The target is the putative N-acetyltransferase YhbS, possibly a single domain of it, and the binder is a 63-residue minibinder. All structures and binding effects here are computed, not observed.

Target sequence: MMVEQATIGDLPVIVAMRQEASDWLAKKGINQWAVAWPNPEAQAERILSSIRAGETWMIRTDDGDTAATVALDSFSDPQLWTESEQAEPALYLHRLIVRRKFAGLGDDIVEWACRRAGQLGNHWVRIDVWTDNVGLHRYYEQRGFKHVRTLELDYPSGALFQRAATDWREQADADKLAEQPQNLPTSSPN

Starting design: MALTLEEIKARLTPQQLEIVERIIRFAERQGKDVYETVLALAPRFFDDANIIFDPDGTVYFGS

The binder has three helices followed by two strands. The helices surround the target's Gly29–Pro38 loop, with several side chains on its Trp37, and also reach its Asp154–Pro156 loop. The first strand pairs with the backbone of target Leu96 and Val98, and the binder's C-terminus pairs with target Trp130. This is the initial working design.

## Variant 1: G62A

Binder Gly62, in a loop near the C-terminus, only grazes target Trp33, Asn133 and Leu136. G62A is likely neutral for binding and is not kept. The added methyl group rests on Asn133, while elsewhere binder Asp48 gains a salt bridge to target Arg95 and binder Arg44 loses one to target Asp128. These changes may offset each other.

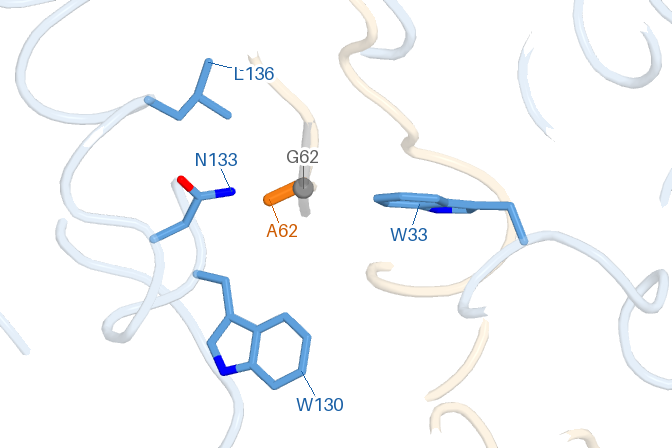
G62A beside target Trp33, Trp130, Asn133 and Leu136, with the old residue gray, the new one orange and target residues blue. Dashes in these pictures mark polar contacts in a single prediction; the text goes by what most predictions agree on, which may be fewer bonds.

## Variant 2: F61Y

Binder Phe61, in the second strand, lies against target Leu25, Ile30 and Trp33, and its backbone hydrogen-bonds to Asn133. Calculations indicate that F61Y is neutral toward complex formation, so Phe61 stays. Tyrosine preserves these contacts, and its hydroxyl finds no partner on the target.

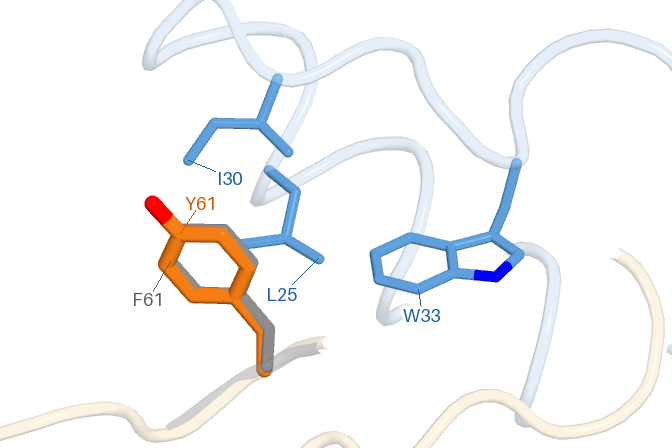
F61Y with target Leu25, Ile30 and Trp33.

## Variant 3: F26Y

Binder Phe26, in the second helix, rests on target Asp154 and Tyr155. Under F26Y, predicted affinity hardly moves, and the edit is dropped. The ring keeps its packing and adds a hydrogen bond to target Gln79, which may be worth little more than the bonds to water it replaces.

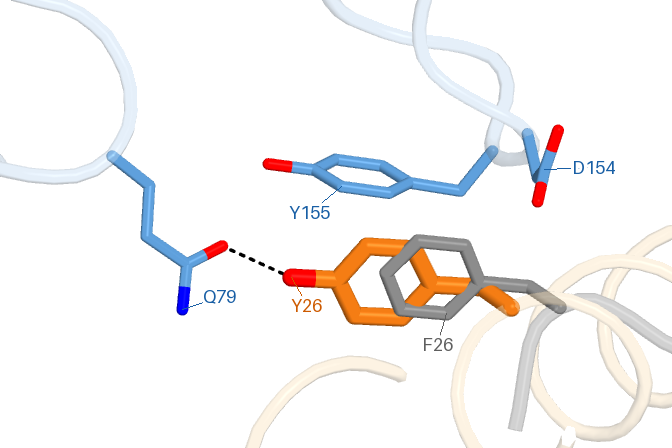
F26Y with target Gln79, Asp154 and Tyr155.

## Variant 4: I51P

Binder Ile51, in the first strand, packs against target Ala21 and Leu25 and pairs its backbone with Leu96 and Val98. I51P probably makes a far worse binder and is discarded. The pose shifts, leaving Pro51 with only a backbone hydrogen bond to target Asn133, and binder Arg11, Leu12 and Thr13 lose contacts too. Proline lacks an amide hydrogen, so it likely breaks the strand pairing that positions the binder.

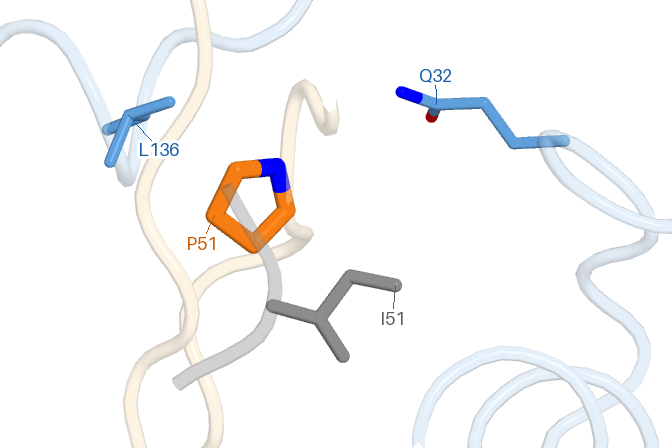
I51P with target Gln32 and Leu136, the old binder overlaid on the new pose.

## Variant 5: F46L

Binder Phe46, in the third helix, contacts target Gln32 and Trp37, and its backbone hydrogen-bonds to Arg18. F46L is expected to come out ahead in binding, and it joins the working design. Leucine gives up Gln32 but retains the other contacts. Binder Asp47 gains a salt bridge to target Arg18 and packing on Gln43, and binder Ile8 reaches target Pro38 as binder Arg11 loses its bond there. The smaller side chain may let its neighbors settle closer.

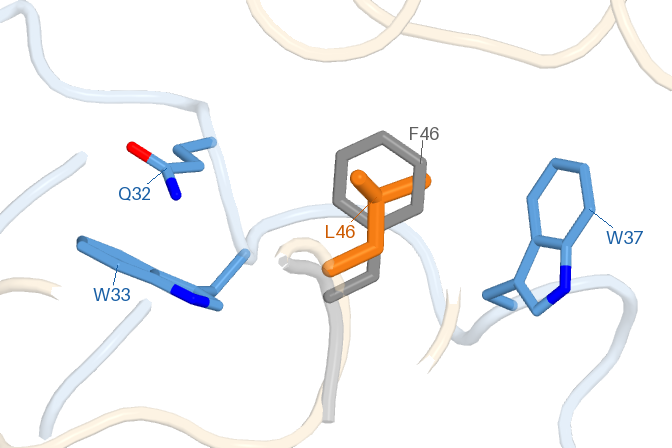
F46L with target Gln32, Trp33 and Trp37.

## Variant 6: Q15E

Binder Gln15, in the second helix, hydrogen-bonds to the backbone of target Gly29, Asn31 and Gln32 and leans on Ile30 and Asn31. Q15E reduces predicted binding and is not kept. Glutamate touches Asn31 and Gln32 but makes none of those bonds, and nearby contacts loosen. Despite its similar shape, a carboxylate cannot donate hydrogen bonds to backbone carbonyls, which probably explains the loss.

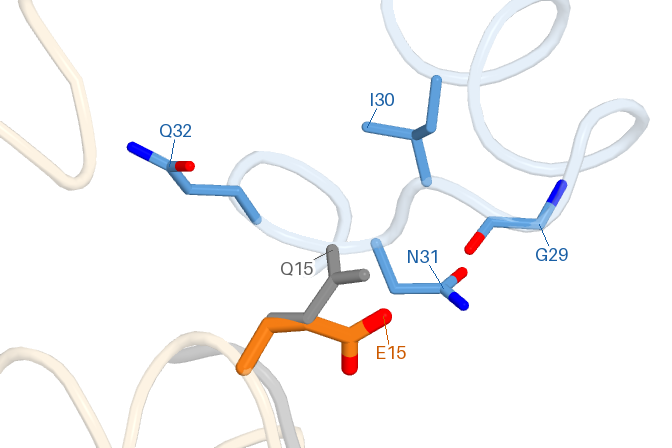
Q15E with target Gly29, Ile30, Asn31 and Gln32.

## Variant 7: F45W

Binder Phe45, in the third helix, sits on target Pro156 and Ser157, while its backbone hydrogen-bonds to Gln32 and Trp33. F45W is likely detrimental to binding, so Phe45 stays. Tryptophan adds packing on target Trp130, but the bond to Trp33 disappears. The larger ring may nudge the backbone out of place.

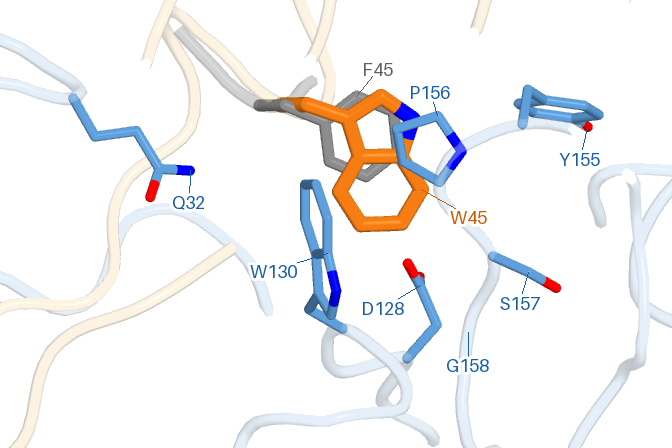
F45W with target Gln32, Asp128, Trp130, Tyr155, Pro156, Ser157 and Gly158.

## Variant 8: I23K

Binder Ile23, in the second helix, touches target Tyr155 in the starting design but has no consistent target contact in the working design. Calculations indicate that I23K strongly disfavors complex formation, and it is discarded. Lysine reaches Tyr155, and binder Arg44 loses its salt bridge to target Asp128. These contacts hardly explain so large a drop; the charge may disturb the binder's own helix packing.

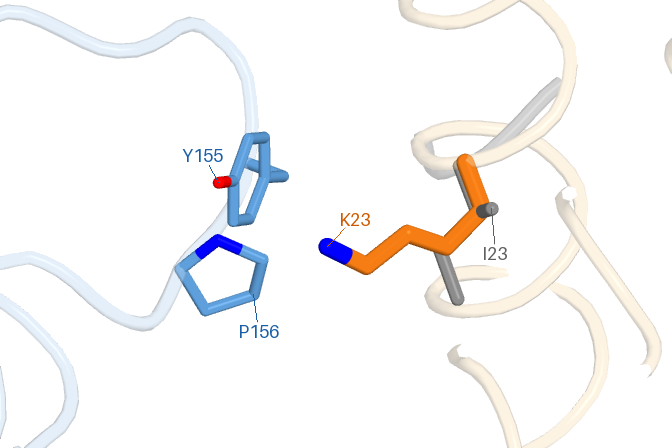
I23K with target Tyr155 and Pro156.

## Variant 9: R22I

Binder Arg22, in the second helix, lies against target Trp130. Under R22I, predicted affinity stays about level, and the edit is dropped. Isoleucine just brushes target Pro156, while binder Arg11 regains its bond to target Pro38 and binder Asp48 pairs with target Arg95. The arginine's contact appears dispensable.

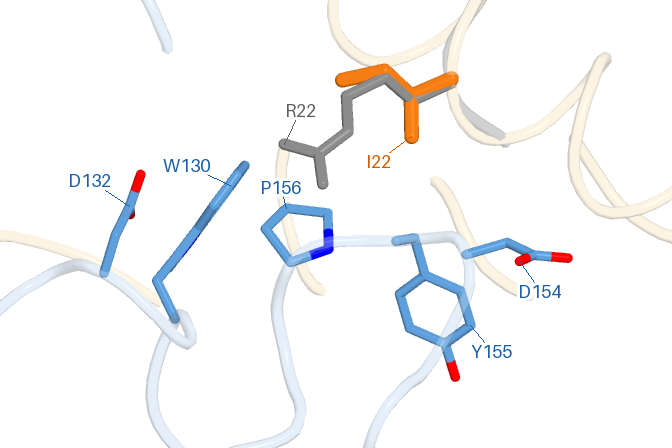
R22I with target Trp130, Asp132, Asp154, Tyr155 and Pro156.

## Variant 10: R11P/F45L

Binder Arg11, in the first helix, skims target Val35, Pro38 and Asn39. Binder Phe45 packs on target Pro156 and Ser157 and bonds to Gln32 and Trp33. R11P/F45L probably makes a worse binder, and neither edit is kept. Pro11 only grazes Val35, and Leu45 touches target Trp130 and Pro156 but loses both backbone hydrogen bonds. That loss or proline's strain on the helix could be responsible; the pair does not separate them.

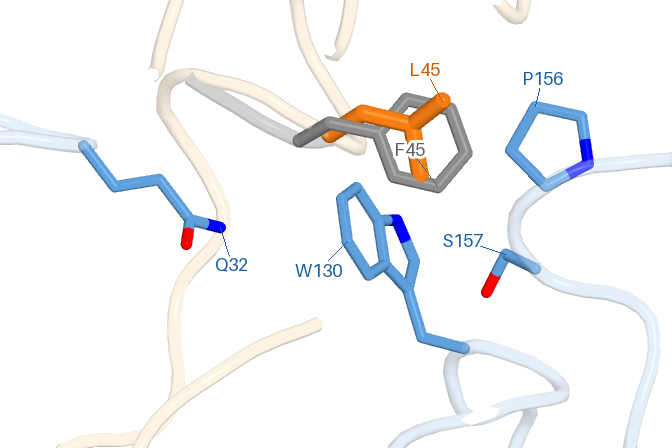
F45L with target Gln32, Trp130, Pro156 and Ser157.

## Variant 11: F45N

This edit puts a small polar side chain in place of binder Phe45, whose ring covers target Pro156 and Ser157. F45N is expected to fall behind the working design in binding and is set aside. Asparagine hydrogen-bonds to target Trp130 and the Ser157 backbone, but gives up the packing and the backbone bonds to Gln32 and Trp33. Binder Leu46 picks up the Trp33 bond, yet the new polar contacts apparently cannot replace a well-fitted ring.

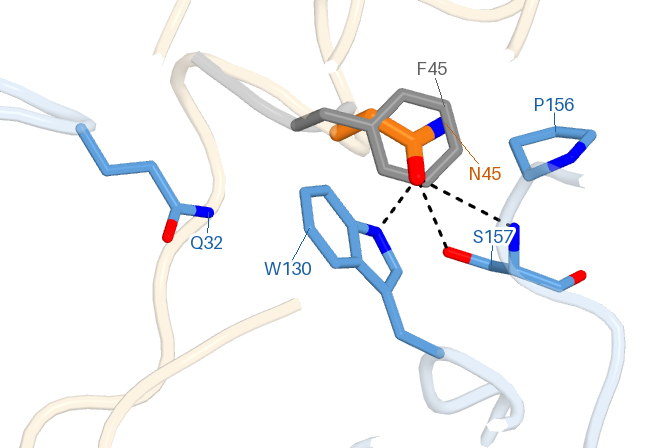
F45N with target Gln32, Trp130, Pro156 and Ser157.

## Variant 12: T13L/F45W

Binder Thr13, in the loop after the first helix, hydrogen-bonds to the side chain and backbone of target Asn31. Binder Phe45 has its usual contacts with target Gln32, Trp33, Pro156 and Ser157. T13L/F45W lowers predicted binding and is not kept. Leu13 trades its hydrogen bonds for packing on Asn31 and Val35, and Trp45 again touches more of the target but loses the Trp33 bond. Since F45W alone is already unfavorable in the model, the effect of T13L remains unclear.

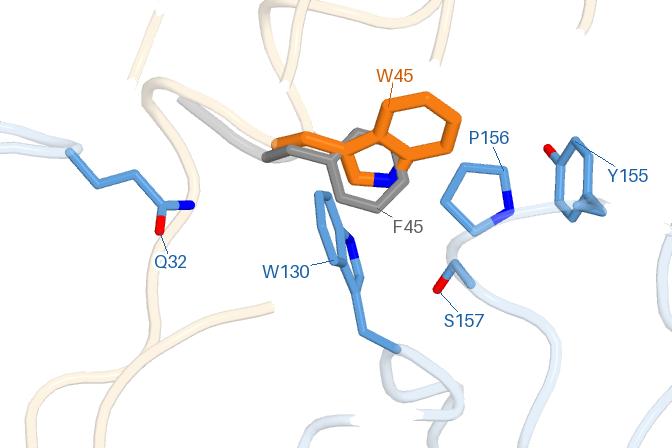
F45W with target Gln32, Trp130, Tyr155, Pro156 and Ser157.

## Variant 13: Q15L

Here a nonpolar side chain replaces binder Gln15, which bonds to the backbone of target Gly29, Asn31 and Gln32. Q15L is likely very detrimental to binding and is discarded. Leucine merely rests on Gln32. Together with Q15E, this suggests that the loop needs a hydrogen-bond donor, and covering its polar backbone with a hydrocarbon may cost extra.

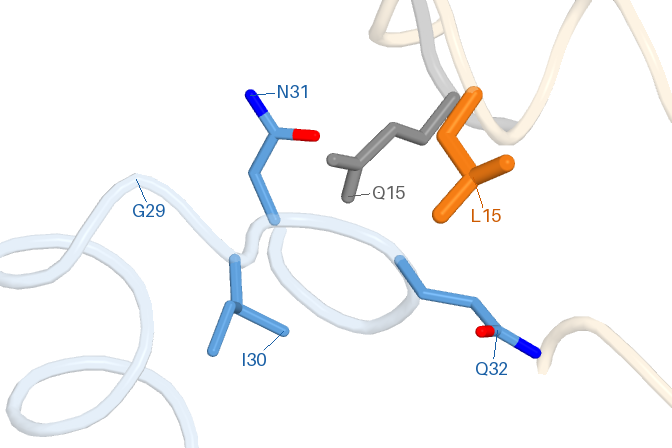
Q15L with target Gly29, Ile30, Asn31 and Gln32.

## Variant 14: K32E

Binder Lys32, in the loop after the second helix, makes only glancing contact with target Gln79. Calculations indicate that K32E is neutral toward complex formation, so Lys32 stays. Glutamate has no lasting target contact, and the position is probably too peripheral for its charge to matter.

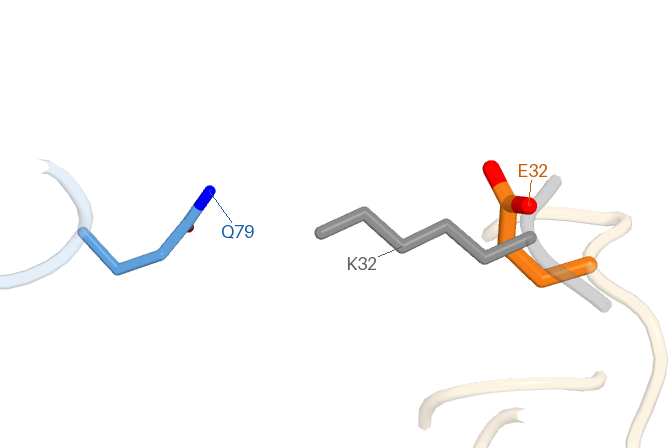
K32E with target Gln79.

## Variant 15: A49V

Binder Ala49, just before the first strand, packs against target Trp33. Under A49V, predicted affinity rises, and the edit is carried forward. Valine keeps that contact, binder Ile51 gains packing on target Trp24 and Ile97, and binder Arg22 reaches target Tyr155. Binder Thr13, Arg44 and Asn50 each lose a polar contact. The branched side chain may fill the space by Trp33 better and steady the adjoining strand.

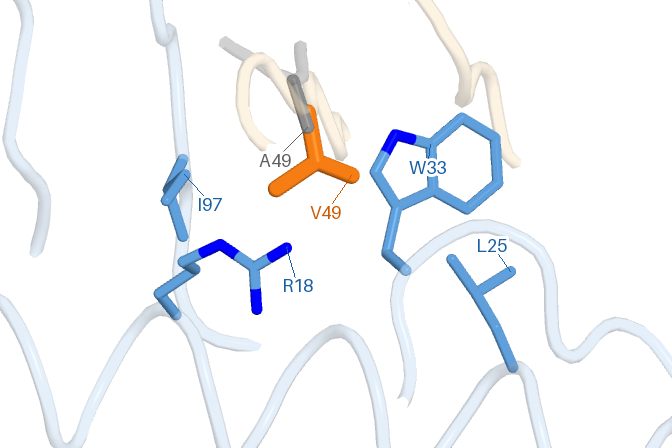
A49V with target Arg18, Leu25, Trp33 and Ile97.

## Variant 16: V38A/L39M

Binder Val38 and Leu39, in the third helix, both touch target Trp37. V38A/L39M probably makes a better binder, and both edits enter the working design. Both new residues still meet Trp37, Met39 extends to target Pro38, and binder Asp47 now packs on Trp37 too. A smaller side chain beside a flexible one may fit the indole more closely, but neither edit can be credited alone.

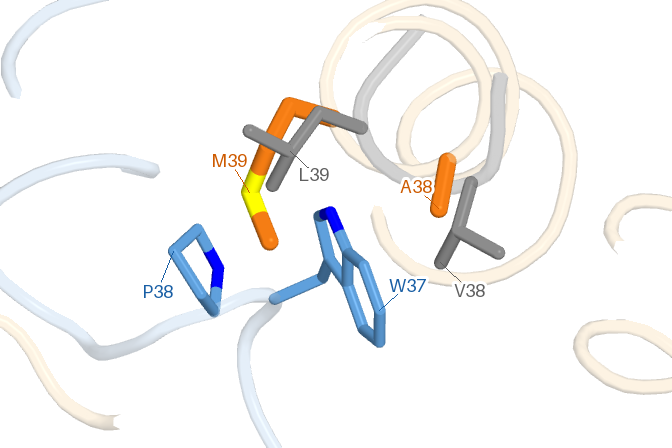
V38A/L39M with target Trp37 and Pro38.

## Variant 17: S63L

Binder Ser63, the C-terminal residue, uses its backbone to hydrogen-bond with target Trp130 and Asn133. S63L is expected to bind about as well as the working design and is not kept. Leucine retains the bonds and adds packing on Trp130, while binder Asp47 loses its contact with target Trp37. The backbone seems to matter more here than the side chain.

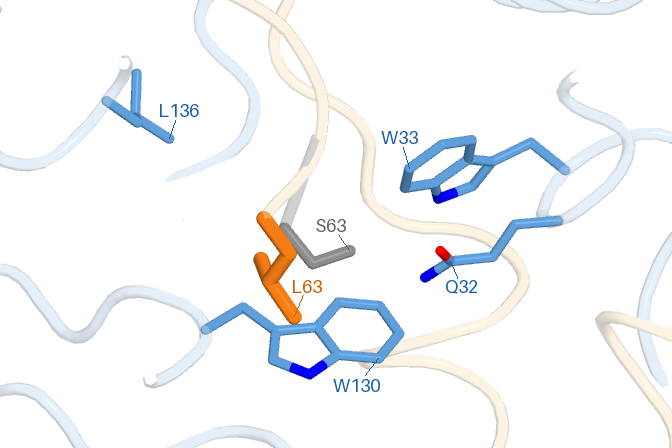
S63L with target Gln32, Trp33, Trp130 and Leu136.

## The resulting design

The best design carries V38A/L39M/F46L/A49V. It is predicted to bind far better than the start, with a confidently modelled interface.

Final sequence: MALTLEEIKARLTPQQLEIVERIIRFAERQGKDVYETAMALAPRFLDDVNIIFDPDGTVYFGS

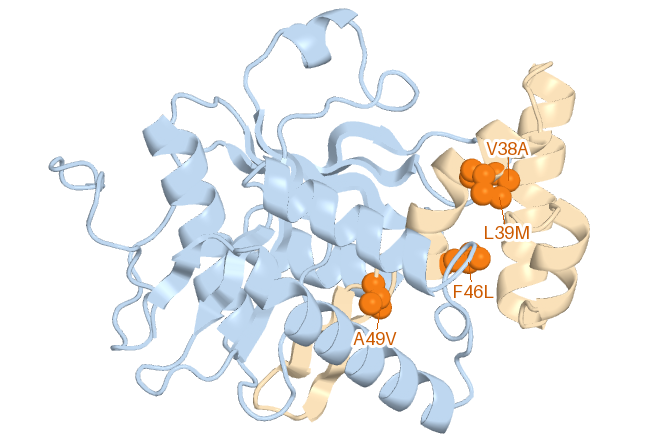
The whole final complex, with the target pale blue, the binder pale orange and the side chains that differ from the start as orange spheres.

## What the target wants

The predictions favor a close nonpolar fit around target Trp37 and Pro38, supplied by binder Leu5, Ile8, Leu12, Val20, Ala38, Met39, Ala42, Pro43 and Leu46. Leucine is preferred to phenylalanine at binder position 46, and valine to alanine at 49, against target Trp33. Next to Leu46, binder Asp47 forms salt bridges with target Arg18 and Arg46.

They also favor keeping binder Gln15 to bond with the backbone of the target's Gly29–Gln32 stretch, Phe45 to fit against target Pro156 and Ser157, and Ile51 to hold the strand pairing with target Leu96 and Val98. Avoid proline at binder position 51, glutamate or leucine at 15, tryptophan or asparagine at 45, and lysine at 23, where isoleucine may support the fold. The edits at binder positions 22, 26, 32, 61, 62 and 63 make little predicted difference, even when they add a contact.